Q: The target is a CAP-Gly domain-containing protein from Clupeocephala.

Target sequence: MDLQIGHRVRVLLPTGRISTGTLRYLGQPHGSSDFYLGVELELAENVKEVGTYQGQCYFDCKPGHGAFVAFSKLLLAWE

Starting nanobody, numbered sequentially along the chain: DVQLVESGGGLVQPGGSLRLSCAASGRTFSSSPIGWFRQAPGKAREFVVAILQDVTITDAVSLEGRFTISRDNAKNTVYLQINSLRPEDTAVYYCASSRGFTSRGGFNEEDFSYWGQGTLVTVSS

Folding the sequences together gives this model.
């Protein structure tokens, strides 16, 4: 499985929902010991952030479409 | 507090194949991305490919599928298989690991904190 910024991903959200989006960020955000995906979801989720994690911006996205997902919750990636 | 040692470089003919190894030591390598950069003579060091756990991480620069990364967790070693070698693949290949905070996600060399010494790959007839 190949992962690239700008490619599409299928992820397991903390809500238990499986969702599709575009990968905008991969890294360890400040204050985290784990690697995260920053995902711009195709469908808006009930999220308050626009690419921020603990008050810091890591990527831009449509309002309400941003999610940070632990790397272990990546299910699929494709172009 | 992480050590990376590359090996496997050498002189090969165009069309040949080569496998580079990156032996890792230290406590946190199994959970960090480990990747390969290369620097051709007179050029900037560029990202080739990385692996995190069992996932290959690439950027937009096409390498036409000629580079395959893998890891052996029992040996704490990452491999770069290079097939269909071309003269433009001539470079020093560096193994690198990211273990710091990242603000934008990381495929740039600034996002990698630990570096090996490099191994030279020369492709010529």
């Amino acid at each position: 499985m190949d992962l690239q910024i700008g490619h599409r991903v299928r992820v397991l959200l903390p809500t238990g929902r499986i969702s599709t989006g575009t990968l905008r960020y991969l890294g360890q955000p400040h204050g985290s010991s784990d690697f995260y995906l920053g995902v711009e979801l195709e469908l808006a989720e009930n999220v308050k952030e626009v690419g921020t994690y603990q008050g810091q911006c890591y990527f831009d996205c449509k309002p309400g479409h941003g999610a940070f997902v632990a790397f272990s919750k990546l299910l699929l990636a494709w172009e | 507090d992480v050590q990376l040692v590359e090996s496997g470089g050498g002189l090969v003919q165009p069309g040949g194949s080569l496998r580079l190894s990156c032996a890792a030591s230290g406590r946190t390598f199994s959970s960090s991305p480990i990747g390969w950069f290369r620097q051709a003579p007179g050029k900037a060091r560029e990202f080739v490919v990385a692996i995190l756990q069992d996932v290959t991480i690439t950027d937009a620069v096409s390498l036409e599928g000629r580079f395959t990364i893998s890891r052996d967790n029992a040996k704490n070693t990452v491999y770069l298989q290079i097939n269909s070698l071309r003269p433009e693949d001539t470079a020093v290949y560096y193994c690198a690991s990211s273990r710091g905070f990242t603000s934008r996600g990381g495929f740039n060399e600034e996002d990698f904190s630990y570096w090996g010494q490099g191994t030279l790959v020369t492709v010529s007839s």

All structures and outcomes here reflect a model's predictions rather than laboratory measurements.

What does Leu52→Ile in the nanobody's CDR2 do?

A: Predicted affinity is far lower. Leu52 rests against the target's Phe35 and Phe71, whereas the mutant has no reliable pose. Isoleucine is just as hydrophobic but branches nearer the backbone, so shape probably matters between these rings.

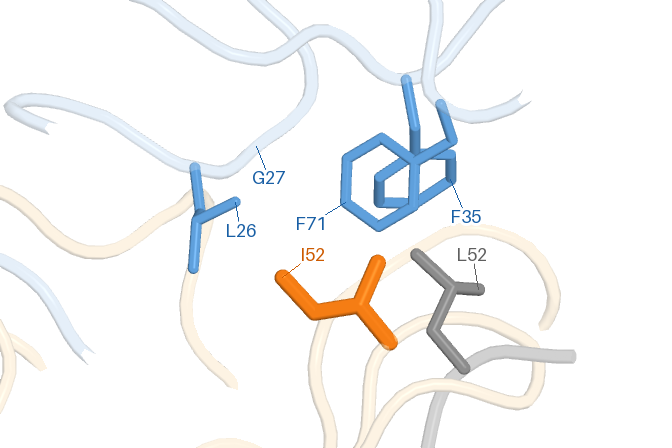
Leu52→Ile near target Phe35 and Phe71, with the old side chain gray, the new one orange and target residues blue. Dashes in these pictures mark polar contacts in a single prediction; only those that persist from model to model count as bonds in the text.

Q: What about Val55→Leu in the same loop?

A: This mutant ranks far worse than the starting design. Val55 nestles against target Leu3 and Phe71, and with leucine the model cannot place the nanobody confidently. Moving the branch outward may spoil a close fit.

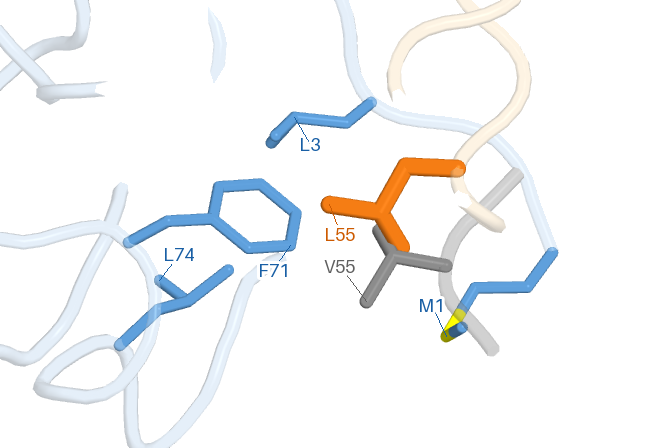
Val55→Leu beside target Leu3, Phe71 and Leu74.

Q: And Gly100→Ile with Gly106→Val, in CDR3?

A: Predicted binding is sharply reduced. Gly100 only grazes target Gln28, while Gly106 makes a backbone hydrogen bond with target Leu26. No dependable pose remains. Branched side chains could restrict turns that glycine allows, though either swap might be responsible.

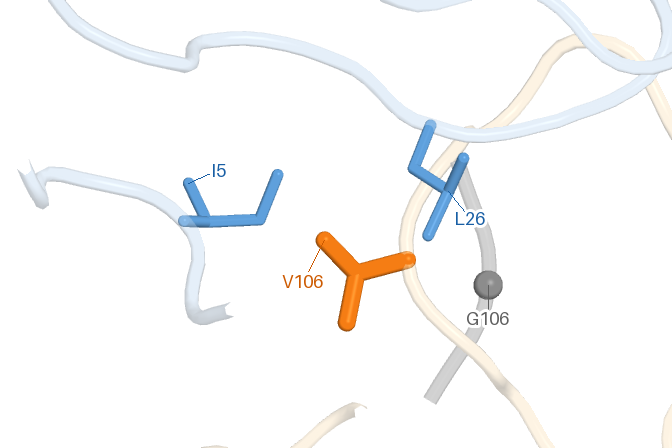
Gly106→Val near target Ile5 and Leu26.

Q: How does Ser32→Trp in CDR1 fare with Ile57→Phe in CDR2?

A: The pair ranks much worse. The nanobody's Ser32 has no steady contact, but Ile57 leans on target Leu26. The mutant's placement is uncertain, so crowding by either ring is only a possibility.

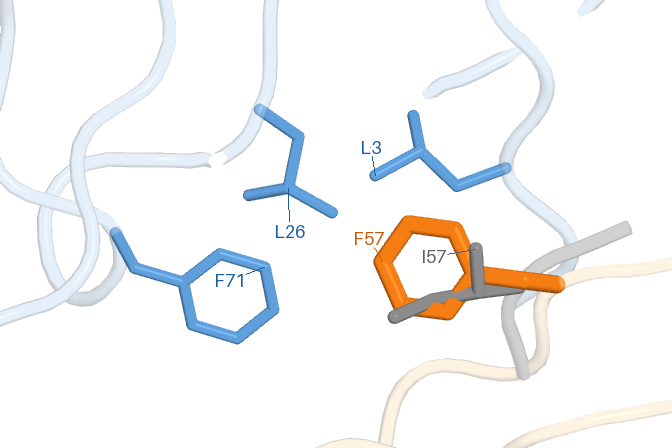
Ile57→Phe among target Leu3, Leu26 and Phe71.

Q: What comes of Thr56→Ser in CDR2, plus Ser103→Asn and Gly105→Tyr in CDR3?

A: Predicted affinity is lower. Thr56 forms backbone hydrogen bonds with target Met1 and Leu3 and touches Asp2, while Ser103 and Gly105 skim target Tyr25 and its neighbours. Serine could keep those backbone bonds, but without a trustworthy pose the cause stays unclear.

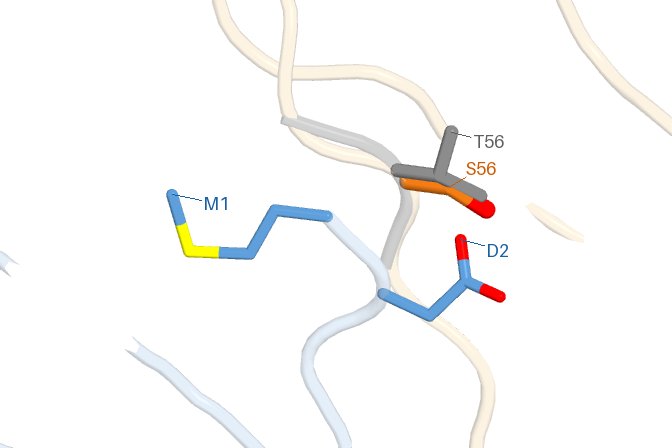
Thr56→Ser beside target Met1 and Asp2.

Q: What about Ser31→Phe in CDR1, with Ser98→Ile and Thr102→Tyr in CDR3?

A: Predicted binding is greatly reduced. Ser31 brushes target Phe35, Thr102 brushes target Gln28, and Ser98 has no consistent partner. The model finds no convincing arrangement for the mutant, perhaps because the added bulk lacks room.

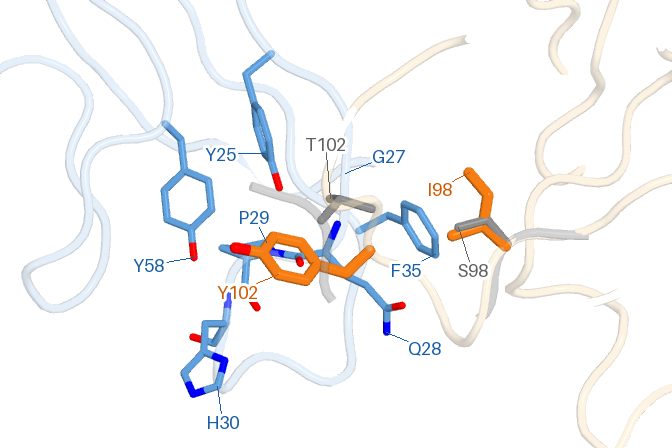
Thr102→Tyr and Ser98→Ile overlaid on the starting pose, near target Tyr25, Gln28 and Phe35.

Q: And Leu52→Pro?

A: It ranks far worse, with no settled pose. Proline lacks leucine's reach toward target Phe35 and Phe71 and constrains the backbone, either of which could disrupt CDR2. The starting design is still the current lead.

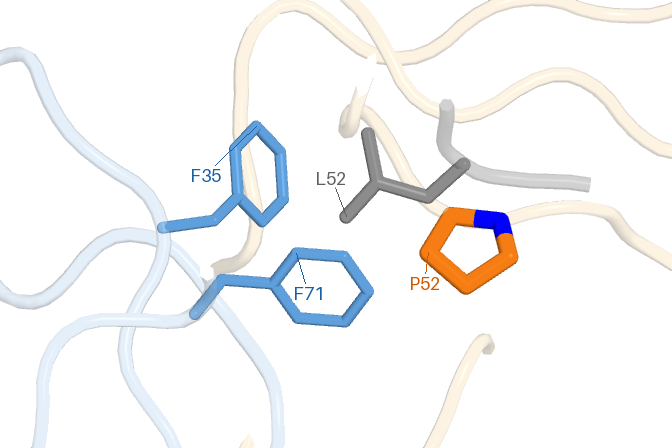
Leu52→Pro overlaid on the starting pose, beside target Phe35 and Phe71.

Q: What does Pro33→Met do in CDR1?

A: Predicted affinity is higher, making this the current lead. Proline contacts only target Phe35, while methionine reaches Leu26 too. Its longer, flexible side chain seems to fill out this hydrophobic patch. Elsewhere, the nanobody's Phe101 gains contact with target Tyr58.

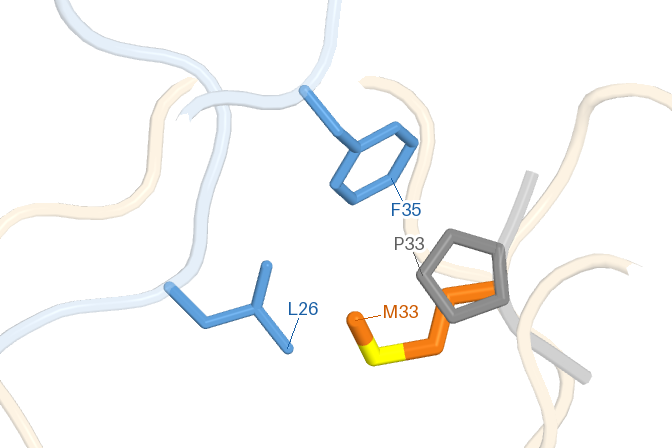
Pro33→Met beside target Leu26 and Phe35.

Q: What happens with Ser31→Ala, Val55→Ile and CDR3's Phe101→Tyr together?

A: Predicted binding is essentially unchanged, so the current lead stays. Position 31 still grazes target Phe35. Ile55 keeps target Leu3 and Phe71 and adds Met1, while Tyr101 keeps target His30 and Tyr58 and adds Pro29. The extra contacts bring no net gain. Unlike leucine, isoleucine retains valine's branching next to the backbone, which may be why position 55 tolerates it here.

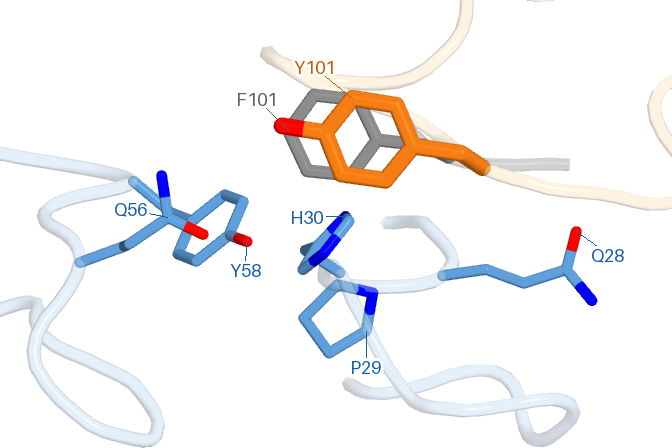
Phe101→Tyr near target Pro29, His30 and Tyr58.

Q: And Ser31→Thr and Ser98→Thr, with Thr58→Phe in CDR2?

A: The mutant ranks worse than the current lead. Phe58 preserves the backbone bond to target Leu3 and touches Asp2, but loses threonine's hydrogen bond to Gln4. Positions 31 and 98 stay in faint contact with target Phe35. Losing the hydroxyl at 58 is a plausible cause, though that swap is not isolated.

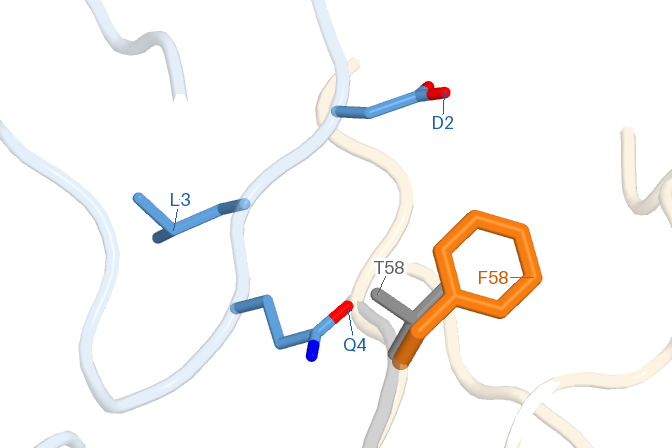
Thr58→Phe beside target Asp2, Leu3 and Gln4.

Q: How about Leu52→Glu with Gly106→Asn?

A: Predicted affinity is much lower, and the pose becomes unreliable. Glutamate puts a charge where leucine meets target Phe35 and Phe71, which is probably costly. Gly106 now only skims target Ile5, but replacing it could still alter the loop.

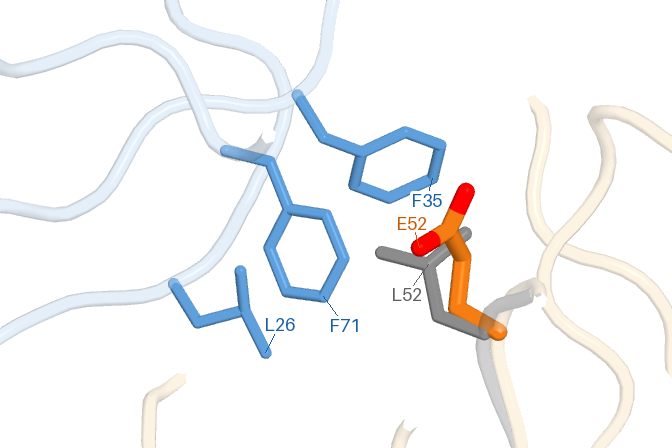
Leu52→Glu overlaid on the current lead's pose, near target Leu26, Phe35 and Phe71.

Q: What do Thr102→Asp and Phe107→Tyr do in CDR3?

A: Predicted binding is improved, and both swaps enter the current lead. Thr102 touches target Gly27 and hydrogen-bonds to Tyr25 and the backbone of Gln28. Asp102 instead bonds backbone to backbone with Gln28 and lies against His30. Position 107 moves from target Leu26 to Ile5, where tyrosine's hydroxyl offers a hydrogen bond to the backbone. The nanobody's Phe101 loses target Tyr58, suggesting that the loop resettles, and neither swap can claim the gain alone.

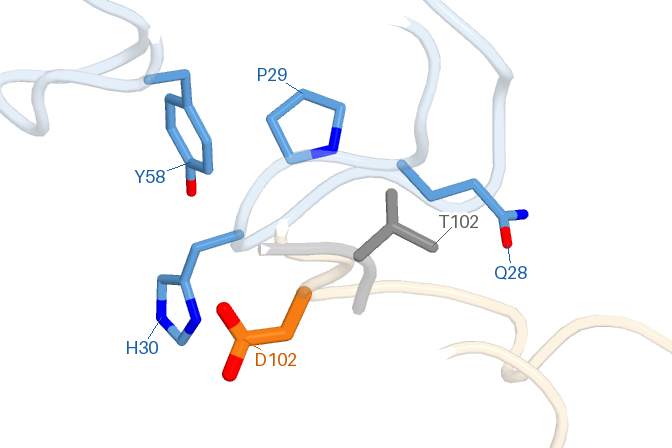
Thr102→Asp near target Gln28 and His30, with the previous nanobody overlaid on the new pose.

Q: And Ser98→Thr, Asp111→Asn and Ser113→Ala, all in CDR3?

A: This mutant ranks better and becomes the current lead. Local contacts do not explain why: Thr98 merely brushes target Phe35, and positions 111 and 113 have no steady partner before or after. The effect may be indirect. Val55 gains target Leu74, and Phe101 gains target Leu26 and a backbone bond with Gln28, although Tyr107 no longer rests on target Ile5.

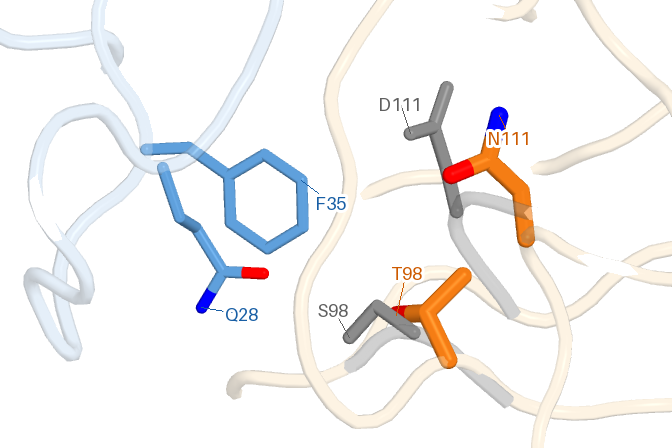
Ser98→Thr and Asp111→Asn, shown with target Gln28 and Phe35.

Q: What about Gly100→Leu with Arg104→Lys in that loop?

A: Predicted affinity is far lower, and no credible pose emerges. Gly100 hardly contacts target Gln28, but Arg104 lies against target Tyr25 and Tyr58 and hydrogen-bonds to the backbone of Cys57. Lysine keeps the charge without the flat guanidinium group that suits aromatic rings. Leucine at 100 could equally be the problem.

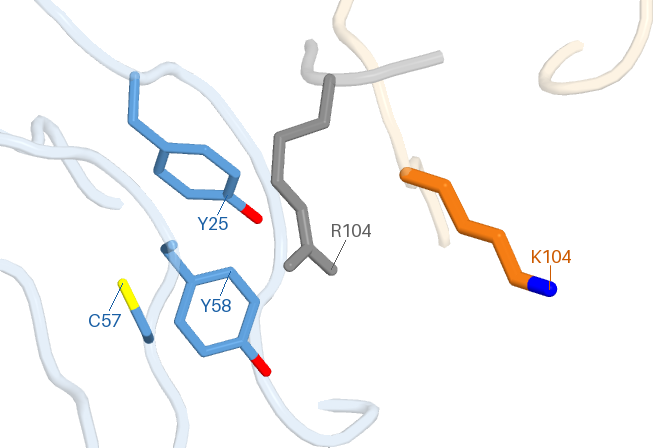
Arg104→Lys overlaid on the current lead's pose, near target Tyr25, Cys57 and Tyr58.

Q: What follows from Phe101→Ala, Arg104→Gly and Tyr107→Thr?

A: Predicted binding is reduced. Ala101 gives up phenylalanine's contacts with target Leu26 and Phe35 and its backbone bonds to Gln28. Gly104 only grazes target Tyr25, and position 107 loses its already faint contact. The nanobody's backbone bond to target Leu26 shifts from Ser103 to Gly106, and Gly100 bonds to target Gln28, but this apparently cannot make up for the lost side chains.

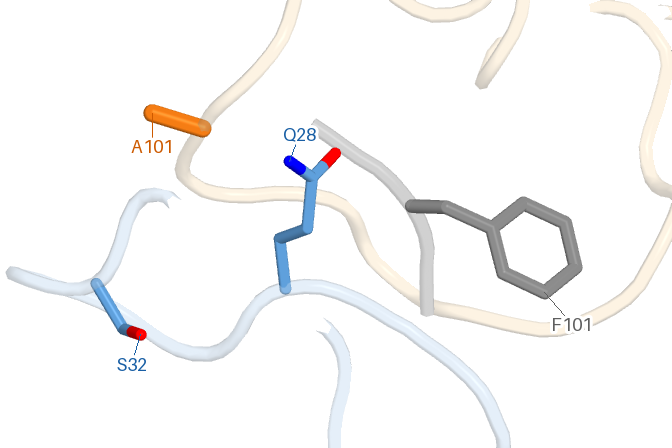
Phe101→Ala near target Gln28 and Ser32, with the current lead overlaid on the new pose.

Q: And Leu52→Thr with Phe101→Tyr?

A: The mutant ranks far worse and cannot be placed with confidence. Threonine is smaller and more polar than the leucine that meets target Phe35 and Phe71, making it a likely suspect. Tyr101 was tolerated in an earlier combination, but this position now faces target Leu26 and Phe35, so it may contribute too.

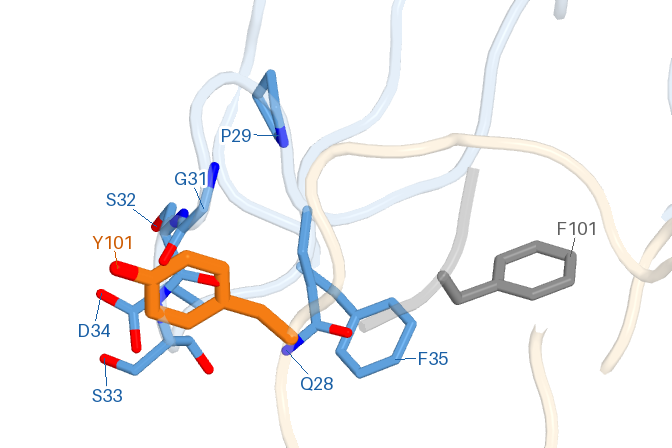
Phe101→Tyr overlaid on the current lead's pose, near target Gln28, Pro29 and Phe35.

Q: Which design ranks best overall?

A: The one carrying Pro33→Met, Ser98→Thr, Thr102→Asp, Phe107→Tyr, Asp111→Asn and Ser113→Ala. It ranks far better than the start and has a confidently predicted interface.

Its sequence: DVQLVESGGGLVQPGGSLRLSCAASGRTFSSSMIGWFRQAPGKAREFVVAILQDVTITDAVSLEGRFTISRDNAKNTVYLQINSLRPEDTAVYYCASTRGFDSRGGYNEENFAYWGQGTLVTVSS

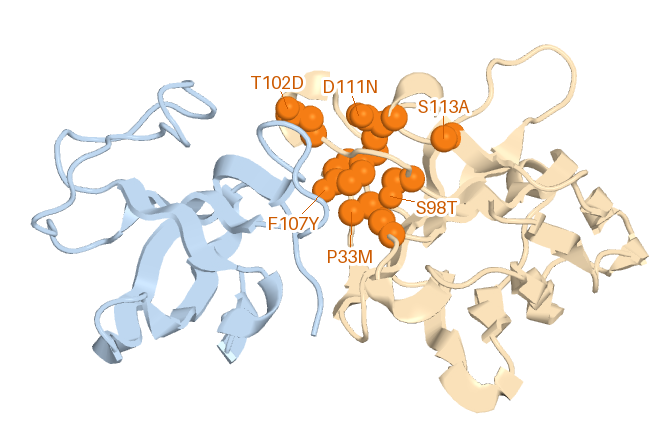
The whole final complex, with the target pale blue, the nanobody pale orange and side chains that differ from the start as orange spheres.

Q: What does this target want from a binder?

A: The predictions favor well-fitted hydrophobic side chains against the target's Leu3, Leu26, Phe35 and Phe71. The nanobody supplies Met33, Leu52, Val55, Ile57 and Phe101, with Gln53 also touching target Phe71. Leucine looks especially important at 52, where every mutant with a replacement ranks far worse.

Hydrogen bonds frame that patch. Thr56, Thr58 and Asp59 engage the target's N-terminus, largely through their backbones, and the bond from Thr58 to target Gln4 appears worth keeping. In CDR3, Phe101 and Ser103 pair with the backbone of target Gln28 and Leu26. Asp102 rests on target Tyr25, and Arg104 spans target Tyr25 and Tyr58 while bonding to Cys57.

The predictions argue against replacing Leu52 or putting leucine at 55. More tentatively, since these swaps come in combinations, they disfavor replacing Gly100 or Gly106, adding rings at 57 or 58, and trimming Phe101 or Arg104.